Shaping a minibinder for a VOC family protein

A phenylalanine on a helix near the target's C-terminus marks one side of a largely nonpolar binding site. The target is a VOC family protein from Spirosomataceae, and the binder is a 69-residue minibinder with a helix and three strands. All structures and outcomes here come from computation, and no affinity has been measured.

Target sequence: MKQLFTGLLIFTILQVSAHVTQGQTRLGVVRCNYVALSVKDLTASLPFYSNVLGLNVVAVPAALAASQAWFDVGGGQQIRLVEGRSETNSAKSENTSISLMVSSLRLAEQQLRQRNVSVSRQNGPSGKPILLVNDPDGYQIELSEGKIKTESPGFLQSAAKTLWKSITTVE

Starting binder: DDSDEEARLILLLLRAAGFRVRVRERVEDVRDINGRRMRLRMTPFYYEDENGNEYVYPYYAFEYDDDDQ

Co-folded model of the target and the binder:
Amino acid sequence: MKQLFTGLLIFTILQVSAHVTQGQTRLGVVRCNYVALSVKDLTASLPFYSNVLGLNVVAVPAALAASQAWFDVGGGQQIRLVEGRSETNSAKSENTSISLMVSSLRLAEQQLRQRNVSVSRQNGPSGKPILLVNDPDGYQIELSEGKIKTESPGFLQSAAKTLWKSITTVE
Amino acid sequence: DDSDEEARLILLLLRAAGFRVRVRERVEDVRDINGRRMRLRMTPFYYEDENGNEYVYPYYAFEYDDDDQ
Repeated sequence: MKQLFTGLLIFTILQVSAHVTQGQTRLGVVRCNYVALSVKDLTASLPFYSNVLGLNVVAVPAALAASQAWFDVGGGQQIRLVEGRSETNSAKSENTSISLMVSSLRLAEQQLRQRNVSVSRQNGPSGKPILLVNDPDGYQIELSEGKIKTESPGFLQSAAKTLWKSITTVE
Repeated sequence: DDSDEEARLILLLLRAAGFRVRVRERVEDVRDINGRRMRLRMTPFYYEDENGNEYVYPYYAFEYDDDDQ
């Protein structure tokens, strides 16, 4: 009987404490859809994002196509480049970074070095290796290795999949 | 070259999916991250969705100039 009252009291205190600490409704964020990056010169950024990083393009509303380029980064998420930045490497944007997962950090490093891209290898906070590379505007791209099931269809199958995703995800 | 064939395949795929597609190829001189000159071939595929909204699917191909090789 004493243990039952003690357990009930503890349960009641935990319920009251949880209620008090949640005195406001949460906004309900569930995921990130995209990050928009202001760039000085879109044509200078395209070789880096489309060629060096090899990101798949996403269809853009025609009204935006002259000043924006959209890229798929997996999971329904995007990087969007928006031309309009007046300067590169501003002191405040130097602390802006994006983390991307790659299937092989060794191959990514090899590809970056073969293109003579300046890359820094470091240990991340978890002790696992990461690569750091800067885009033309000074945005830092962090690369870390993750497990992804690799499907290697030919160009046609990859192009059709990319087009389908691009067409179906543009609002 | 290979980039022309890829652009033609994208056009065929879009038309096979039932889209009305306009194409307007452009070529620009650009520089890579190291300042090395390269040529950017842009092949924008303009199409409309079922609501009449117009979109661009851009195809980018990059070629280095051979004068630095």

At the start, the binder's helix lies against that phenylalanine, F155, and the target's nearby L156 and L163. Its third strand pairs with the target's backbone at V60 and A62, then runs on toward L46 and P47.

What does P44F, in the binder's second strand, do to the starting design?

Result: Predicted binding is improved, and this candidate becomes the current lead. Neither residue holds a steady target contact at this stage, so direct contacts do not explain the gain. Proline suits strands poorly, and replacing it may help the sheet settle; the binder's L40 now reaches the target's L46.

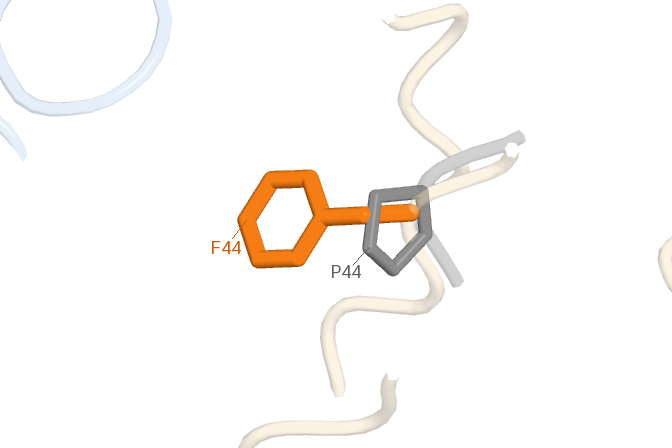
P44F, with no target residue near enough to draw; close-ups show the old side chain in gray, the new one in orange and target residues in blue. Throughout, dashed lines are the polar contacts of just the one model drawn; some don't hold up in repeat predictions, and the text doesn't count them.

How does E6I in the helix fare alongside Y60D and F62Y in the third strand?

Result: The candidate scores far below the current lead and cannot be placed reliably on the target. In the lead, E6 touches the target's F155, Y60 covers L46 and V57, and F62 covers L46, P47, S50 and N51. A charged aspartate against nonpolar side chains is a plausible cause, but the three mutations cannot be separated.

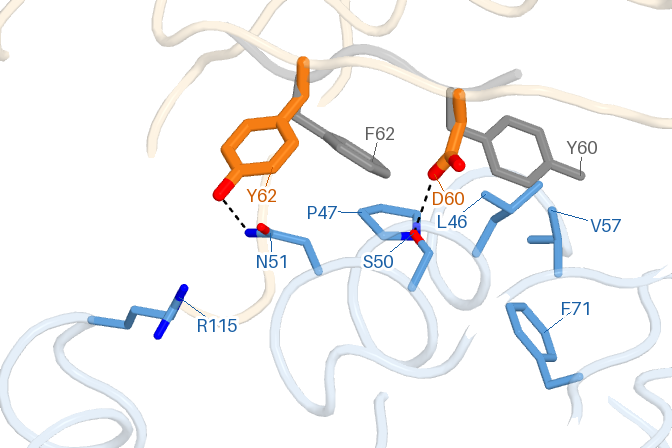
F62Y and Y60D, with target residues including L46, P47, S50, N51 and V57.

What about Y46M in the second strand, together with F62R?

Result: The pair is expected to reduce affinity greatly and is dropped. Of the phenylalanine's target partners, arginine keeps only N51, while M46 loses a faint contact with the target's A62. Uncovering the target's L46 and P47 probably accounts for much of the loss.

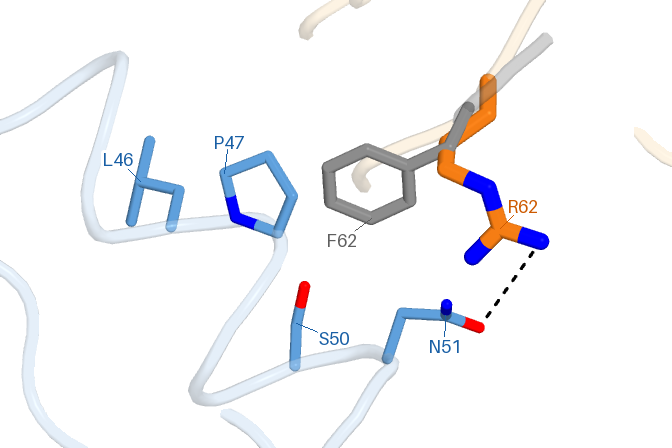
F62R beside the target's L46, P47, S50 and N51.

What follows from V56S in the third strand?

Result: Predicted binding is essentially unchanged, and the lead stays. Serine gives up valine's packing against the target's A62 and A65 but keeps the backbone hydrogen bond to V60. The main chain seems to matter more here than the side chain.

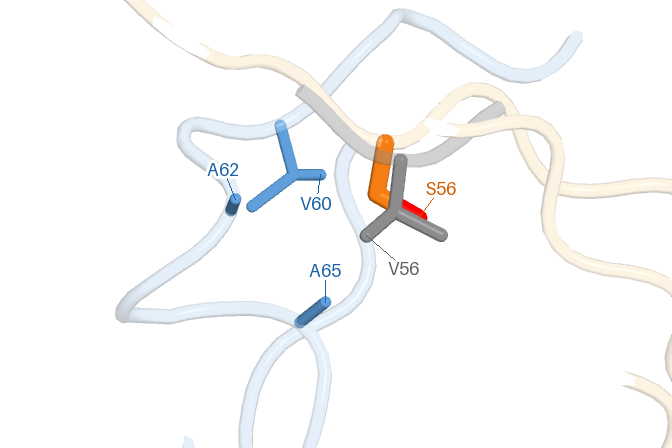
V56S with the target's V60, A62 and A65.

Suppose V56S comes with E28K in the first strand and M42R in the second. What then?

Result: The combination is computed to be favorable, and all three mutations enter the current lead. K28 keeps glutamate's hydrogen bond to the target's T43, packs against that residue and adds a salt bridge to D41. R42 lies on the target's L46, whereas methionine touched T43, and S56 again keeps its backbone bond. Since V56S alone is neutral, the gain probably involves the other two, perhaps through a positive charge replacing a negative one near D41.

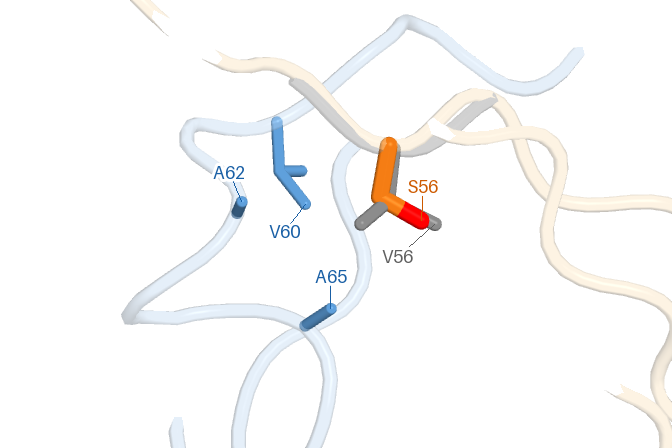
V56S, one of this candidate's mutations, near the target's V60, A62 and A65.

How does the complex respond to K28T, Y57I and F62I, across the first and third strands?

Result: They are predicted to destabilize it severely, so none is kept. T28 loses the salt bridge to the target's D41. I57 retains the target's A59 but lets go of V57, A159 and T162, and I62 no longer reaches L46 or S50. Shorter, branched side chains appear to lack the reach, although the blame cannot be divided.

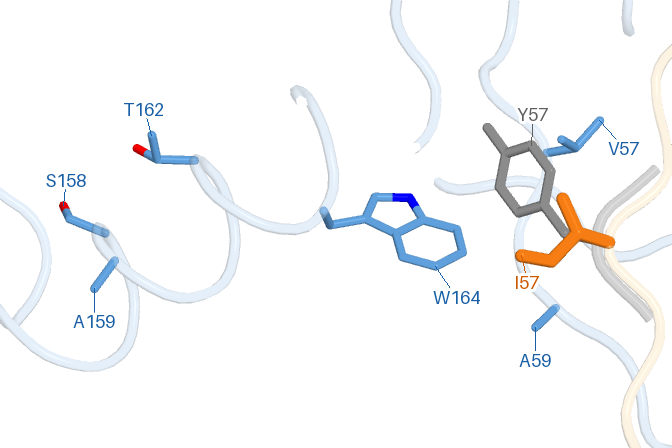
Y57I among target residues including V57, A59, A159 and T162.

What is the effect of Y55M in the third strand?

Result: It scores about level with the current lead and is not adopted. Methionine touches the target's A59 and P61 as well as tyrosine's partner, V60. Meanwhile the binder's I10 and Y47 lose contacts, which may offset the addition.

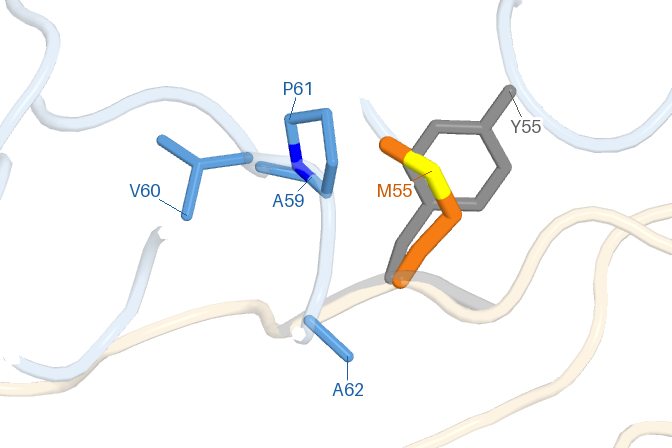
Y55M along the target's A59, V60, P61 and A62.

Where do V30H in the first strand and D49Y in the second leave the design?

Result: Predicted binding is reduced, and the lead stands. Position 30 moves from the target's T43 to A44, and position 49 exchanges a glancing contact with S166 for packing on V170. The whole binder shifts, with E6 and I10 coming away from the target's F155. The larger rings may not fit the earlier arrangement.

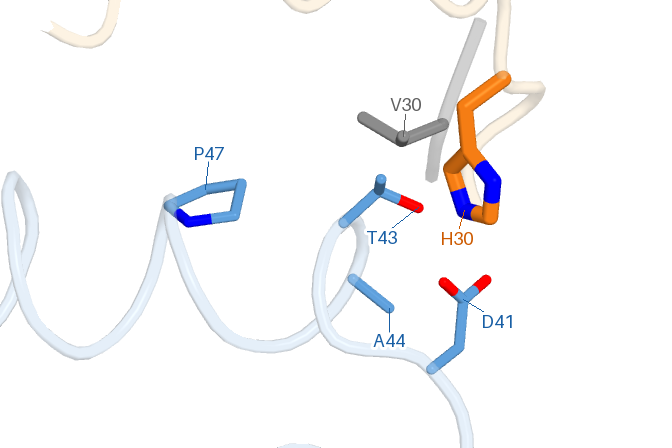
V30H near the target's D41, T43, A44 and P47.

What happens with E5I in the helix?

Result: Expected affinity stays about the same, as does the lead. Neither side chain makes a lasting target contact, so the added nonpolar surface apparently has nothing to cover.

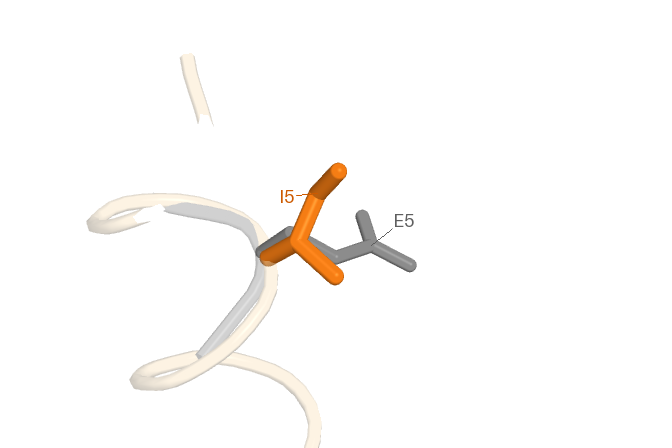
E5I, with no target residue close enough to be shown.

How do two other helix mutations, E6L and L14I, compare with the lead?

Result: They are computed to be unfavorable and are set aside. L6 loses glutamate's contact with the target's F155, and position 14 slides from L163 to I167. New contacts form around the target's W164 and I167, but the binder's I10 leaves F155, and its Y57 leaves A159 and T162. This looks like a poor trade along the target's helix.

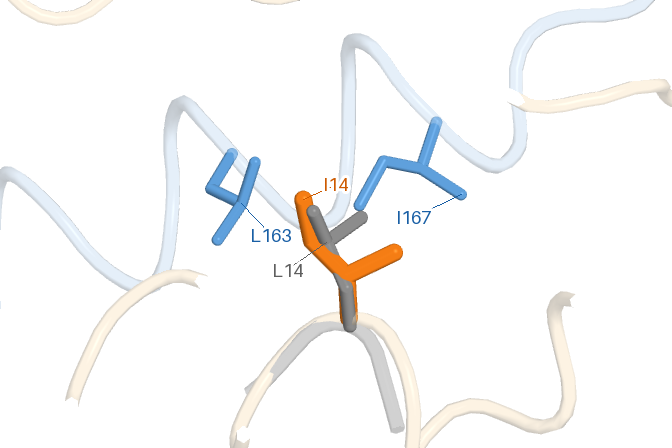
L14I with the target's L163 and I167.

What does I33Y do in the loop after the first strand?

Result: Predicted binding is about unchanged, so the lead keeps isoleucine. Tyrosine leaves the target's P136 to rest on F48 and V117 and hydrogen bond to the backbone of N134. These extra contacts bring no evident benefit.

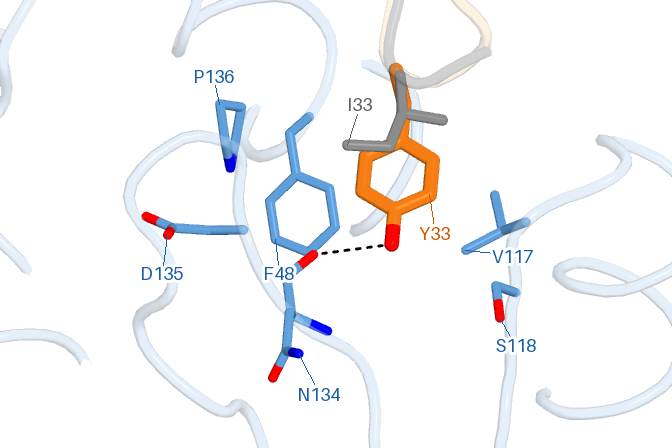
I33Y among target residues including F48, V117, N134 and P136.

And Y59H, in the third strand?

Result: The mutation is computed to be neutral and is not carried forward. Tyrosine rests against the target's F155, while histidine only grazes it, suggesting that this particular contact contributes little.

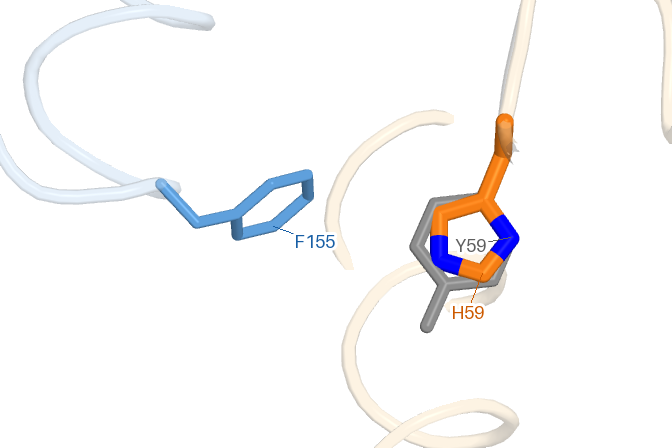
Y59H beside the target's F155.

What if I33Y is paired with V30G in the first strand?

Result: Together they are expected to enhance affinity, and this candidate becomes the current lead. Glycine nearly gives up valine's contact with the target's T43, and the binder's K28 also leaves T43. Y33, however, now keeps isoleucine's partner P136 while spreading over the target's P47, F48, V52 and V117. Because I33Y alone is neutral, V30G makes the difference in this setting, perhaps by giving the ring freedom to settle. Glycine by itself is untested.

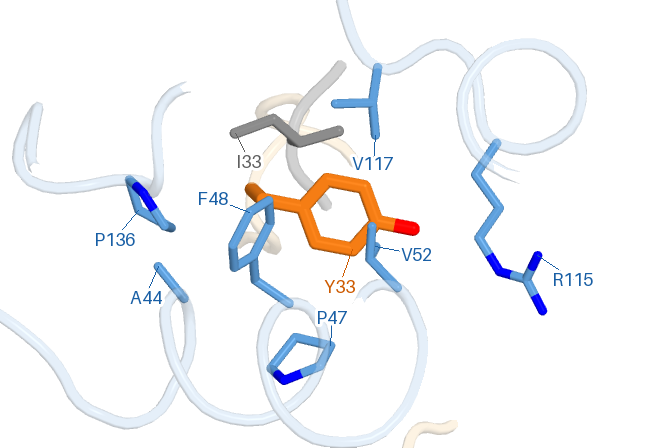
I33Y with target residues including P47, F48, V52, V117 and P136.

What comes of E6K and I10Y in the helix, plus Y33M in the loop?

Result: This candidate scores below the current lead and is discarded. K6 still touches the target's F155, but position 10 moves from F155 to A159 and L163. M33 holds the target's F48 and V117 while losing P47, V52 and P136. Either the thinner coverage of this patch or the altered helix packing could be responsible.

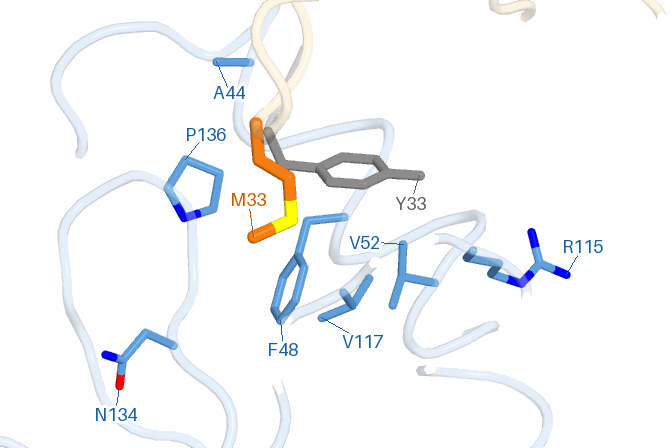
Y33M with target residues including F48, V52, V117 and P136.

How do D32I in the first strand and Y55N in the third turn out?

Result: Predicted binding is sharply reduced, and neither is kept. I32 loses aspartate's faint contacts with the target's T43, A44 and P47, and N55 merely brushes the loop where tyrosine lay on V60. The binder's Y33 and Y60 also lose some packing, though its R31 gains a salt bridge to the target's D41. Since methionine is tolerated at position 55, asparagine may be too short and polar, but D32I could share the blame.

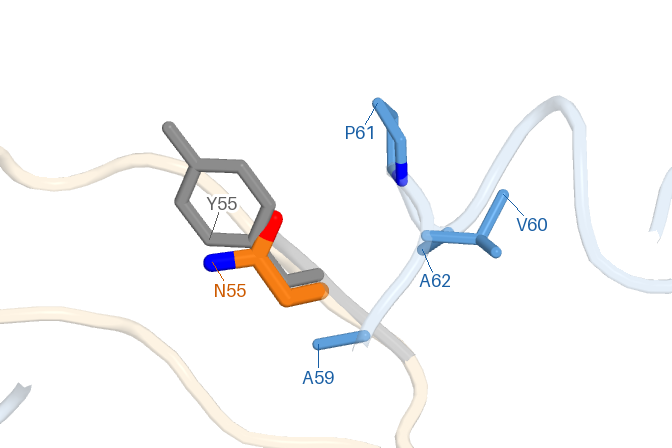
Y55N along the target's A59, V60, P61 and A62.

What is the outcome of N34K in the loop with Y57F in the third strand?

Result: The candidate scores about the same as the current lead, which stays. Position 34 switches its hydrogen bond from the backbone of the target's R115 to that of N116. F57 keeps the target's V57, A59 and T162 and adds A159 and L163, suggesting that the ring can do without its hydroxyl.

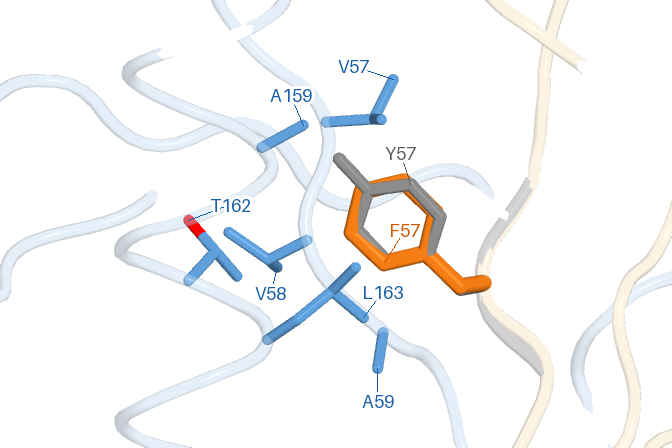
Y57F among the target's V57, V58, A59, A159, T162 and L163.

The best design overall carries E28K, V30G, I33Y, M42R, P44F and V56S, and its predicted binding is far better than that of the starting binder.

Final binder: DDSDEEARLILLLLRAAGFRVRVRERVKDGRDYNGRRMRLRRTFFYYEDENGNEYSYPYYAFEYDDDDQ

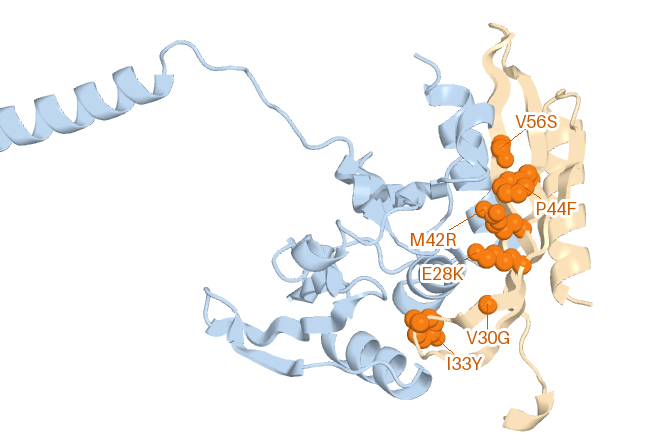
The whole final complex, with the target in pale blue, the binder in pale orange and the side chains that differ from the start as orange spheres.

For this target, the predictions favor a third strand that pairs through the backbone of binder positions 54 and 56 with the target's A62 and V60, and that carries large, mostly nonpolar side chains. Tyrosine or methionine serves at position 55, and tyrosine or phenylalanine at 57, while rings at 60 and 62 cover the target's V57, L46 and P47. They also favor a binder with phenylalanine rather than proline at 44, lysine at 28 facing the target's D41 (tested alongside arginine at 42), and tyrosine at 33, paired with glycine at 30, on the patch around the target's F48. In the helix, they favor keeping E6 and I10 on the target's F155, and leucines at 9, 13 and 14 on its L156 and L163.

The changes they disfavor all come from combined mutations, so each is a caution: charged side chains at binder positions 60 or 62, isoleucine in place of the rings at 57 and 62, a short polar residue at 55, and substitutions that draw the binder's helix away from the target's F155.